Mutating a minibinder against an HU family DNA-binding protein

A phenylalanine on a beta strand of the target, an HU family DNA-binding protein, presents its aromatic ring to two helices of a 69-residue minibinder at once. Around it lies a largely nonpolar surface with charged residues at its margins.

Target sequence: MTKEEMISHMSENSGITKKQAATALDAFMEGVTSQLKEDTKVSFSGFGTFSVSHRKARTGRNPQTGAAIEIPATKVPVFKAGKRLKEAIRK

Starting binder sequence: MSPEELLEEVLRLFNEALAEGDIPAYREFIRRAERALKRARGNEPLVKAITFFKLFIEHLLEEEIRAHQ

Modelled complex:
Amino acid sequence: MTKEEMISHMSENSGITKKQAATALDAFMEGVTSQLKEDTKVSFSGFGTFSVSHRKARTGRNPQTGAAIEIPATKVPVFKAGKRLKEAIRK
Amino acid sequence: MSPEELLEEVLRLFNEALAEGDIPAYREFIRRAERALKRARGNEPLVKAITFFKLFIEHLLEEEIRAHQ
């Protein structure tokens, strides 16, 4: 499915123009991205949740030398699928 | 590969692209998503889900390209 096909799908099912659907899609993606930048979870019940995973700093090993290395704390965006999405695709 | 296994693979790749956050990673995900869409043919909920993640990364790619101009 292309972006244009998704826009047409949204337009047809919402009763809005394709231009309005395209604008809404862009605003949706911007909104989710903005919330992740603020370390804020965005949950869409049944579909899934966008969040930020926080990895603690730890000591690791260089697998080639065996030397101890510091692994800094990191922040990683993540999506986890919800139950309804998983059920919908099983057919 | 089951539909659930295909979705889980796509989500793993999607999350890797989010973590890398750069143009090459976004482009690699999009290529993998297009191949996954061929495998998902006939499963409309799966096609729509994969399309959503592809469009999301395409949005981020466009923003990143714009930021480098």
């Amino acid at each position: 499915m292309t972006k244009e096909e998704m826009i047409s799908h949204m337009s047809e099912n919402s009763g809005i123009t394709k231009k309005q659907a395209a604008t809404a899609l862009d605003a949706f993606m911007e909104g989710v991205t903005s919330q992740l930048k603020e370390d804020t979870k965005v949950s869409f019940s049944g579909f899934g949740t966008f969040s930020v995973s926080h990895r603690k700093a730890r000591t690791g090993r260089n697998p080639q030398t065996g030397a101890a290395i510091e692994i800094p704390a990191t922040k990683v965006p993540v999506f986890k699928a919800g139950k309804r999405l998983k059920e919908a695709i099983r057919k | 590969m089951s539909p659930e296994e295909l979705l889980e693979e796509v989500l793993r790749l999607f999350n890797e692209a989010l973590a890398e956050g750069d143009i090459p990673a976004y482009r690699e995900f999009i290529r993998r998503a297009e191949r996954a869409l061929k495998r998902a043919r006939g499963n409309e909920p799966l096609v729509k889900a994969i399309t959503f993640f592809k469009l999301f990364i395409e949005h981020l790619l466009e923003e990143e390209i714009r930021a480098h101009q």

That residue is target Phe79. Binder helix 1 runs across it, from target Pro77 to Arg90, while helix 3 also covers target Met1, Met6, Met29, Phe28, Phe47 and Phe50. All structures and binding changes here come from computational prediction, not measurement. Each variant is made from the parent, the best design so far, and compared with it.

1. The mutation p.Phe14Tyr adds a hydroxyl to a helix 1 ring that rests against target Phe50 and Phe79. Predicted binding is greatly reduced. The variant has no reliable placement on the target, so the reason is uncertain, but a polar tip may fit badly between two nonpolar rings.

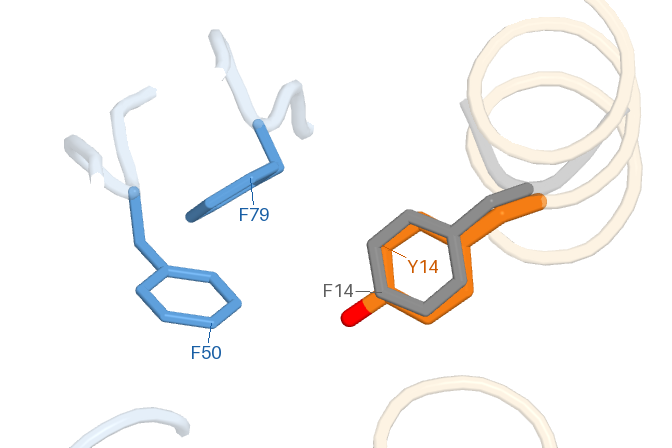
Binder p.Phe14Tyr beside target Phe50 and Phe79, with the old side chain in gray, the new one in orange and target residues in blue. Throughout, dashed lines are the polar contacts of just the one model drawn; the text follows the consensus of the predictions, so the two can differ.

2. In helix 3, p.Leu55Glu replaces a leucine lying against target Lys3 and Met6. This is a far poorer predicted binder, and its position on the target is unresolved. Although glutamate could in principle pair with lysine, the result suggests that covering the methionine and the lysine's hydrocarbon stem matters more.

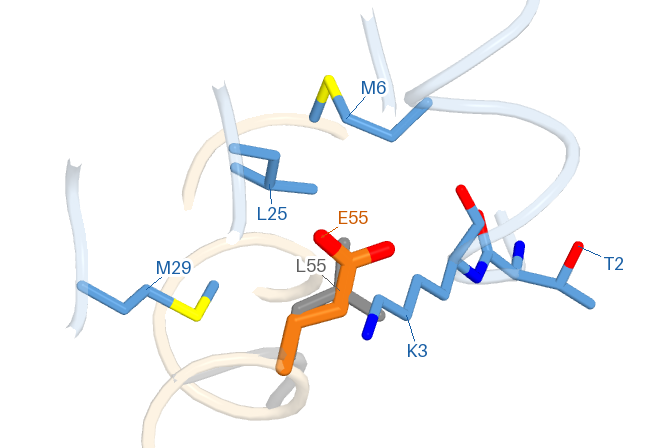
Binder p.Leu55Glu with target Lys3, Met6, Leu25 and Met29.

3. Binder Thr51 touches target Met1 and Met6 and hydrogen-bonds to the Met1 backbone; p.Thr51Trp puts a large ring there. The mutation is expected to reduce affinity. Tryptophan still meets both methionines but lacks the hydrogen bond, and binder Lys48 loses Met1. Its bulk may disturb the local fit, a cost that new contacts with target Val76 and Lys3 apparently do not repay.

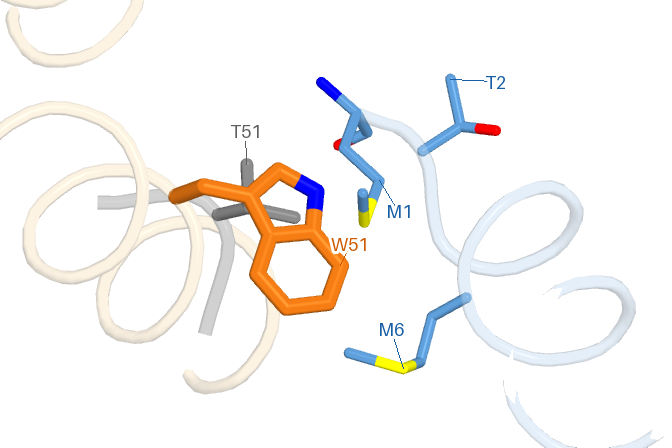
Binder p.Thr51Trp near target Met1, Thr2 and Met6.

4. With p.Phe14Leu, a smaller aliphatic side chain replaces the ring that meets target Phe50 and Phe79. Predicted binding is improved, and this variant becomes the parent. Leu14 keeps only Phe79, but binder Leu18 now reaches target Val78, Ala19 reaches target Val76, and Ala49 reaches target Leu85. A smaller residue that remains nonpolar probably lets both helices settle more closely, so giving up one contact can bring others.

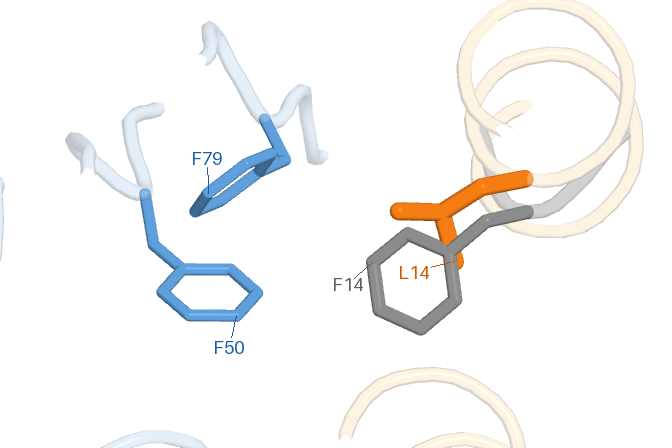
Binder p.Phe14Leu beside target Phe50 and Phe79.

5. The mutation p.Leu18Pro alters a helix 1 residue that sits on target Pro77 and Val78. It is predicted to be severely damaging. Proline only grazes Val76 and Pro77, and despite new contacts with target Thr74 and Lys75, target Phe79 loses both its contact with binder Leu14 and its backbone hydrogen bond with binder Asn15. Proline lacks the amide hydrogen that a helix uses, so it probably distorts this segment.

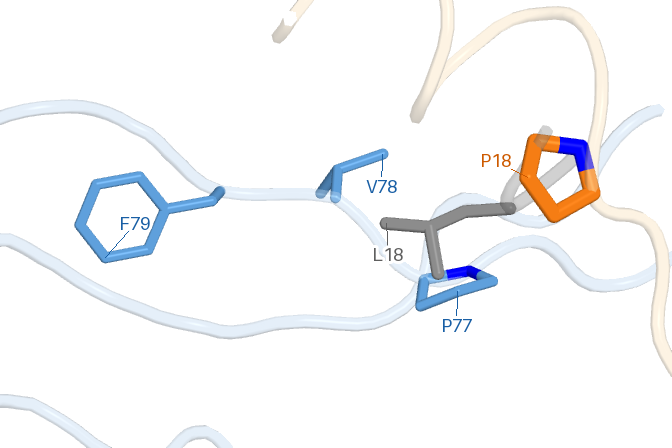
Binder p.Leu18Pro with target Pro77, Val78 and Phe79.

6. Two helix 3 mutations arrive together: p.Lys48Gly, where lysine touches target Met1, and p.His59Tyr, where histidine touches target Met29 and Glu30. The pair is expected to hurt badly. Tyr59 keeps the same partners, while Gly48 scarcely reaches target Met6. Binder Phe53 also loses target Phe47, and binder Glu63 loses its salt bridge to target Lys37. Glycine removes a side chain and tends to loosen helices, making it a plausible cause, though this variant alone cannot separate the two.

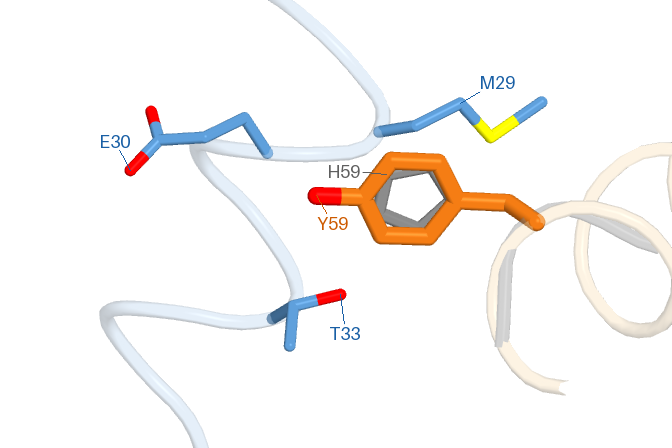
Binder p.His59Tyr near target Met29, Glu30 and Thr33.

7. The neighbouring mutations p.Leu18Tyr and p.Ala19Ser change the leucine on target Pro77 and Val78 and the alanine on target Val76. Predicted binding is sharply reduced, and no dependable arrangement of the complex emerges. Tyrosine's bulk, serine's polarity or both may be unsuited to this nonpolar stretch of strand.

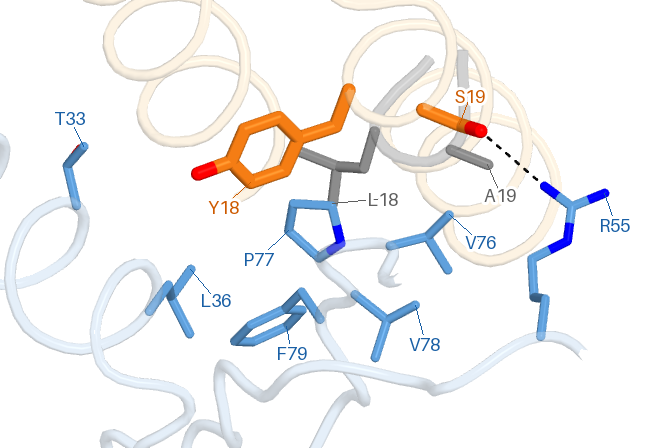
Binder p.Leu18Tyr and p.Ala19Ser with target residues including Val76, Pro77, Val78 and Phe79.

8. Here p.Lys48Leu accompanies p.His59Tyr, replacing the lysine on target Met1 and the histidine on target Met29 and Glu30. The combination is expected to enhance affinity, and both mutations pass into the parent. Leu48 spans target Met1, Met6 and His9, while Tyr59 retains the histidine's partners. The gain comes despite losing binder Thr51's hydrogen bond, Leu60's contact with target Thr33 and Glu63's salt bridge. Since variant 6 differs only at position 48, leucine is clearly favored over glycine there, probably because it covers the methionines and supports the helix. Tyrosine's own contribution remains unknown.

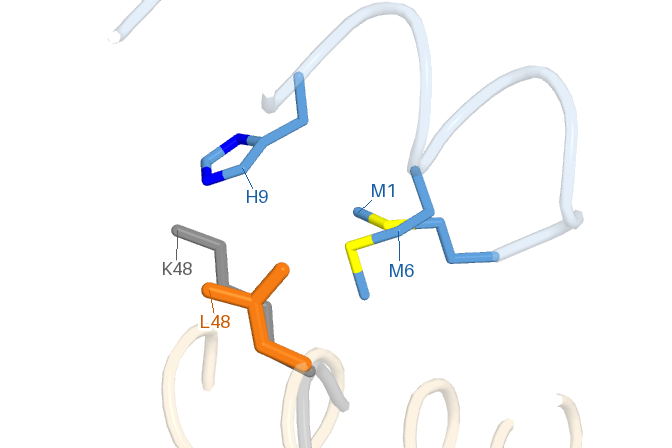
Binder p.Lys48Leu beside target Met1, Met6 and His9.

9. In helix 3, p.Val47Glu changes a valine that only brushes target Met1. The result is a poorer predicted binder. Glu47 finds no lasting partner on the target, and so small a change in contacts does not readily explain the decline.

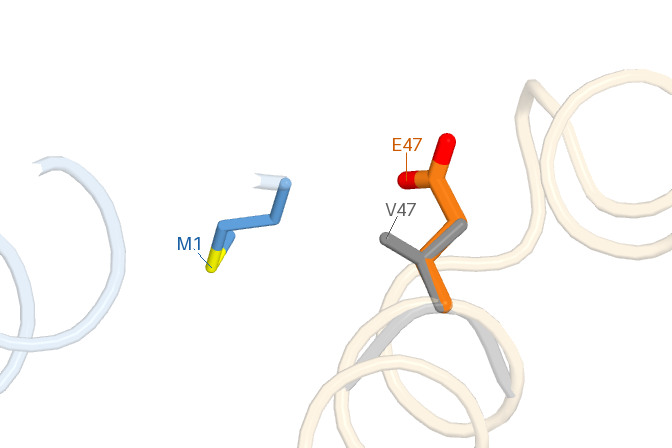
Binder p.Val47Glu near target Met1.

10. This variant combines p.Leu14Glu, at the leucine on target Phe79, with p.Phe52Asn, at a helix 3 ring nestled among target Phe28, Met29, Phe47 and Phe50. Together they are expected to reduce affinity greatly. The binder cannot be placed with confidence. Both mutations put polar groups against nonpolar surfaces, where shedding water is costly, so either or both could be responsible.

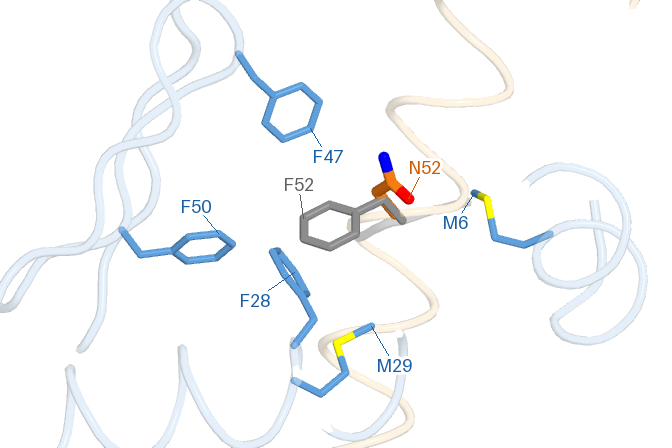
Binder p.Phe52Asn, overlaid on the parent's pose, among target Met6, Phe28, Met29, Phe47 and Phe50.

11. With p.Leu18Thr, a short polar residue replaces the leucine covering target Pro77 and Val78. The change is predicted to be highly damaging. Threonine touches Pro77 and hydrogen-bonds to its backbone but misses Val78. Binder Glu4, Leu14 and Phe53 also lose their packing against target Arg90, Phe79 and Phe47, respectively. The new hydrogen bond seems a poor exchange for leucine's nonpolar reach.

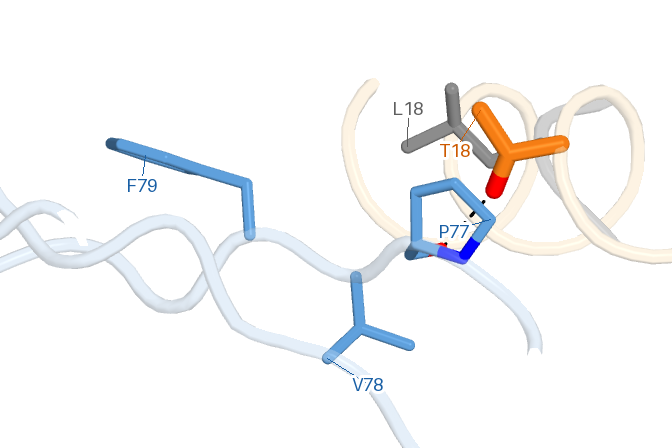
Binder p.Leu18Thr with target Pro77, Val78 and Phe79.

12. Binder Phe56 in helix 3 lies against target Met29, Val32 and Phe50, and p.Phe56Thr removes its ring. This makes a much poorer predicted binder. Threonine retains only Phe50, and binder Phe53 parts from target Phe47. The short side chain probably leaves a hydrophobic hollow unfilled.

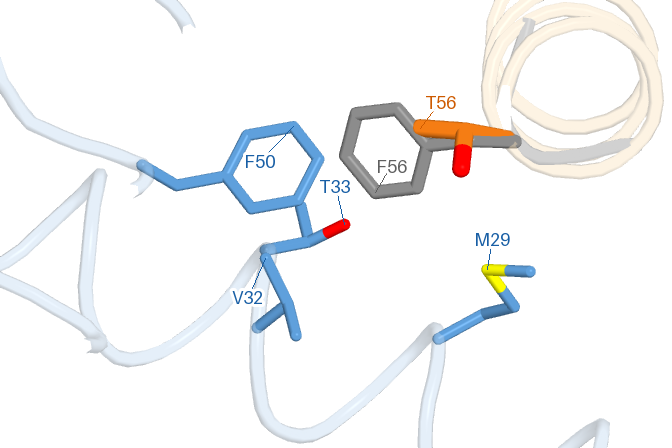
Binder p.Phe56Thr among target Met29, Val32, Thr33 and Phe50.

13. The mutation p.Leu48Glu replaces the leucine on target Met1, Met6 and His9, while p.Tyr59Phe removes the hydroxyl from the ring on target Met29 and Glu30. Predicted binding is greatly reduced. Phe59 keeps both partners, whereas Glu48 only skims the leucine's former patch. A charge beside the methionines is the likelier cause, although the two mutations are not tested separately.

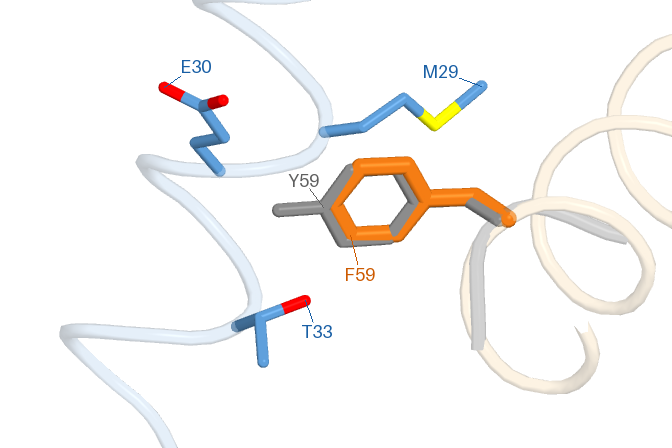
Binder p.Tyr59Phe near target Met29, Glu30 and Thr33.

14. Three mutations surround target Ile89: p.Pro3Ser and p.Leu7Phe in helix 1, and p.Asn43His in a loop. The proline touches Ile89, the leucine touches it and target Leu85, and the asparagine hydrogen-bonds to its backbone. The set is predicted to be advantageous, and all three join the parent. Phe7 extends its coverage to target Ala81, His43 keeps the hydrogen bond while also leaning on Ile89, and Ser3 makes little contact. Elsewhere, binder Glu63 regains target Lys37 and binder Phe53 loses target Phe47. Fuller coverage around Ile89 may explain the gain, but no single mutation can take the credit.

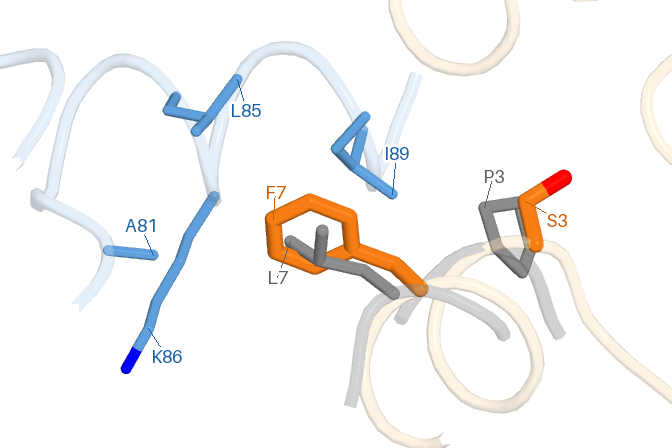
Binder p.Leu7Phe and p.Pro3Ser with target Ala81, Leu85, Lys86 and Ile89.

15. The mutation p.Leu18Val shortens the side chain on target Pro77 and Val78 while keeping it nonpolar. It is expected to hurt substantially. Valine holds Pro77 but no longer reaches Val78. Nonpolar character alone appears insufficient: valine is shorter than leucine and branches next to the backbone, a shape less favorable in helices.

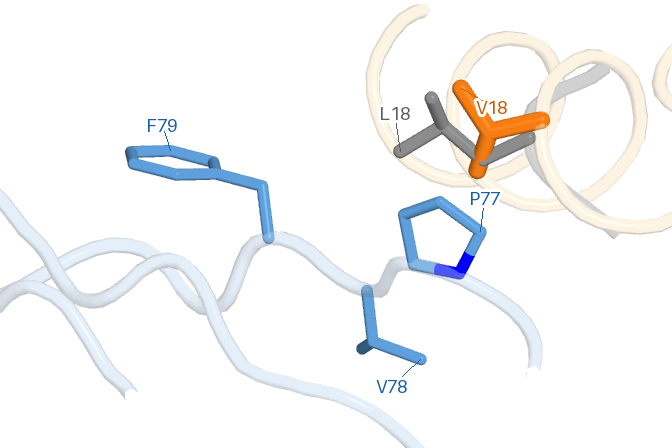
Binder p.Leu18Val beside target Pro77, Val78 and Phe79.

16. This variant carries p.Leu11Ile, p.Thr51Tyr and p.Phe56Tyr. In the parent, Leu11 touches target Phe79, Thr51 touches target Met1 and Met6, and Phe56 touches target Met29, Val32 and Phe50. The trio is expected to reduce affinity markedly. Ile11 keeps Phe79, and Tyr51 hydrogen-bonds to the backbone of target Met1, Thr2 and Lys3. Tyr56 gains a hydrogen bond to target Thr33 but loses Val32, and binder Glu63's salt bridge disappears. Bulk at 51, echoing variant 3, or polarity at 56 may outweigh the new bonds, though the effects cannot be separated.

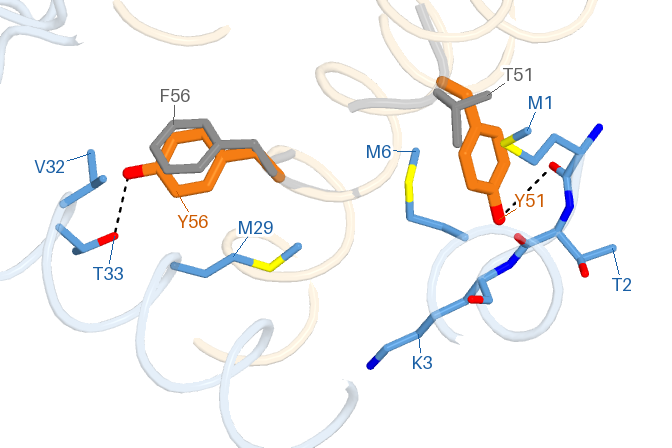
Binder p.Thr51Tyr and p.Phe56Tyr with target residues including Met1, Lys3, Met6, Met29, Val32 and Thr33.

17. The pair p.Leu14Ile and p.Leu48Tyr replaces one leucine on target Phe79 and another on target Met1, Met6 and His9. Predicted binding is essentially unchanged, and the parent is retained. Ile14 has no persistent target contact, while Tyr48 keeps its patch and adds a hydrogen bond to His9. Binder Leu11 also reaches target Ala81. Both mutations may be neutral, or a loss and a gain may cancel.

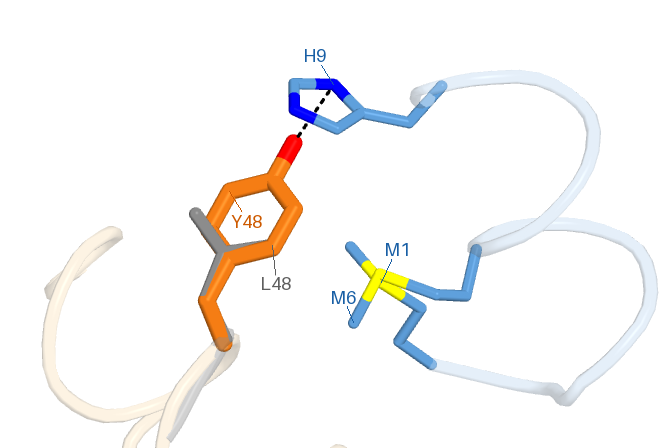
Binder p.Leu48Tyr beside target Met1, Met6 and His9.

18. With p.Leu18Ile and p.Leu55Met, other nonpolar residues replace the leucine on target Pro77 and Val78 and the leucine on target Lys3 and Met6. The variant is a far poorer predicted binder. Met55 keeps its partners and adds target Leu25, but Ile18 misses Val78 and binder Ala19 loses target Val76. The resemblance to valine and threonine, which also branch beside the backbone, points toward position 18, although methionine may contribute.

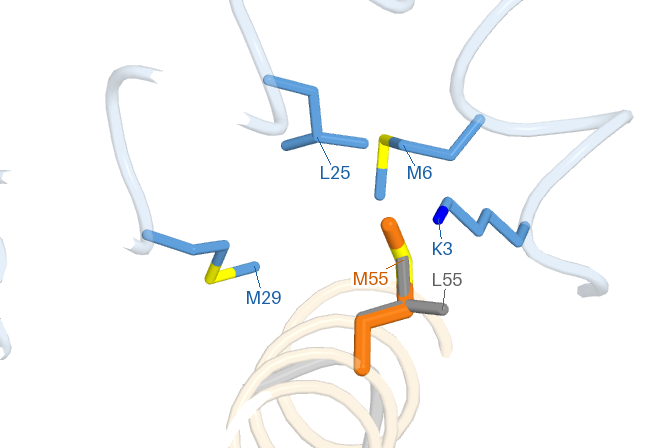
Binder p.Leu55Met among target Lys3, Met6, Leu25 and Met29.

The best design overall is variant 14, which carries p.Pro3Ser, p.Leu7Phe, p.Phe14Leu, p.Asn43His, p.Lys48Leu and p.His59Tyr. It is a far better predicted binder than the starting design, and its interface is modelled with confidence.

Final binder sequence: MSSEELFEEVLRLLNEALAEGDIPAYREFIRRAERALKRARGHEPLVLAITFFKLFIEYLLEEEIRAHQ

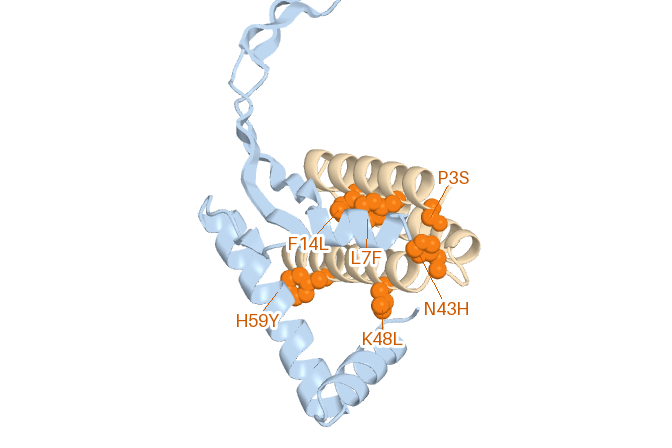
The whole final complex, with the target in pale blue, the binder in pale orange and side chains that differ from the start as orange spheres.

For this target, the predictions favor closely fitted nonpolar side chains along two binder helices. On helix 1, Leu11 and Leu14 meet target Phe79 while Asn15 hydrogen-bonds to its backbone, and leucine is preferred to an aromatic ring at 14. Position 18 favors leucine, which reaches both target Pro77 and Val78; every variant replacing it fares much worse. Binder Phe7 and His43, introduced together with Ser3, cover the region around target Ile89.

On helix 3, the predictions favor phenylalanines at 52 and 56 against the hydrophobic patch around target Met29 and Phe50. Near target Met6, they favor leucine at 55, a compact threonine at 51 and a substantial uncharged residue at 48, either leucine or perhaps tyrosine. Charges are accommodated at the margins, where binder Glu4 and Glu63 pair with target Arg90 and Lys37. The predictions argue against glutamate on the nonpolar face, proline or glycine within the contacting helices, bulky rings at 51, and trading well-fitted hydrophobic packing for extra hydrogen bonds.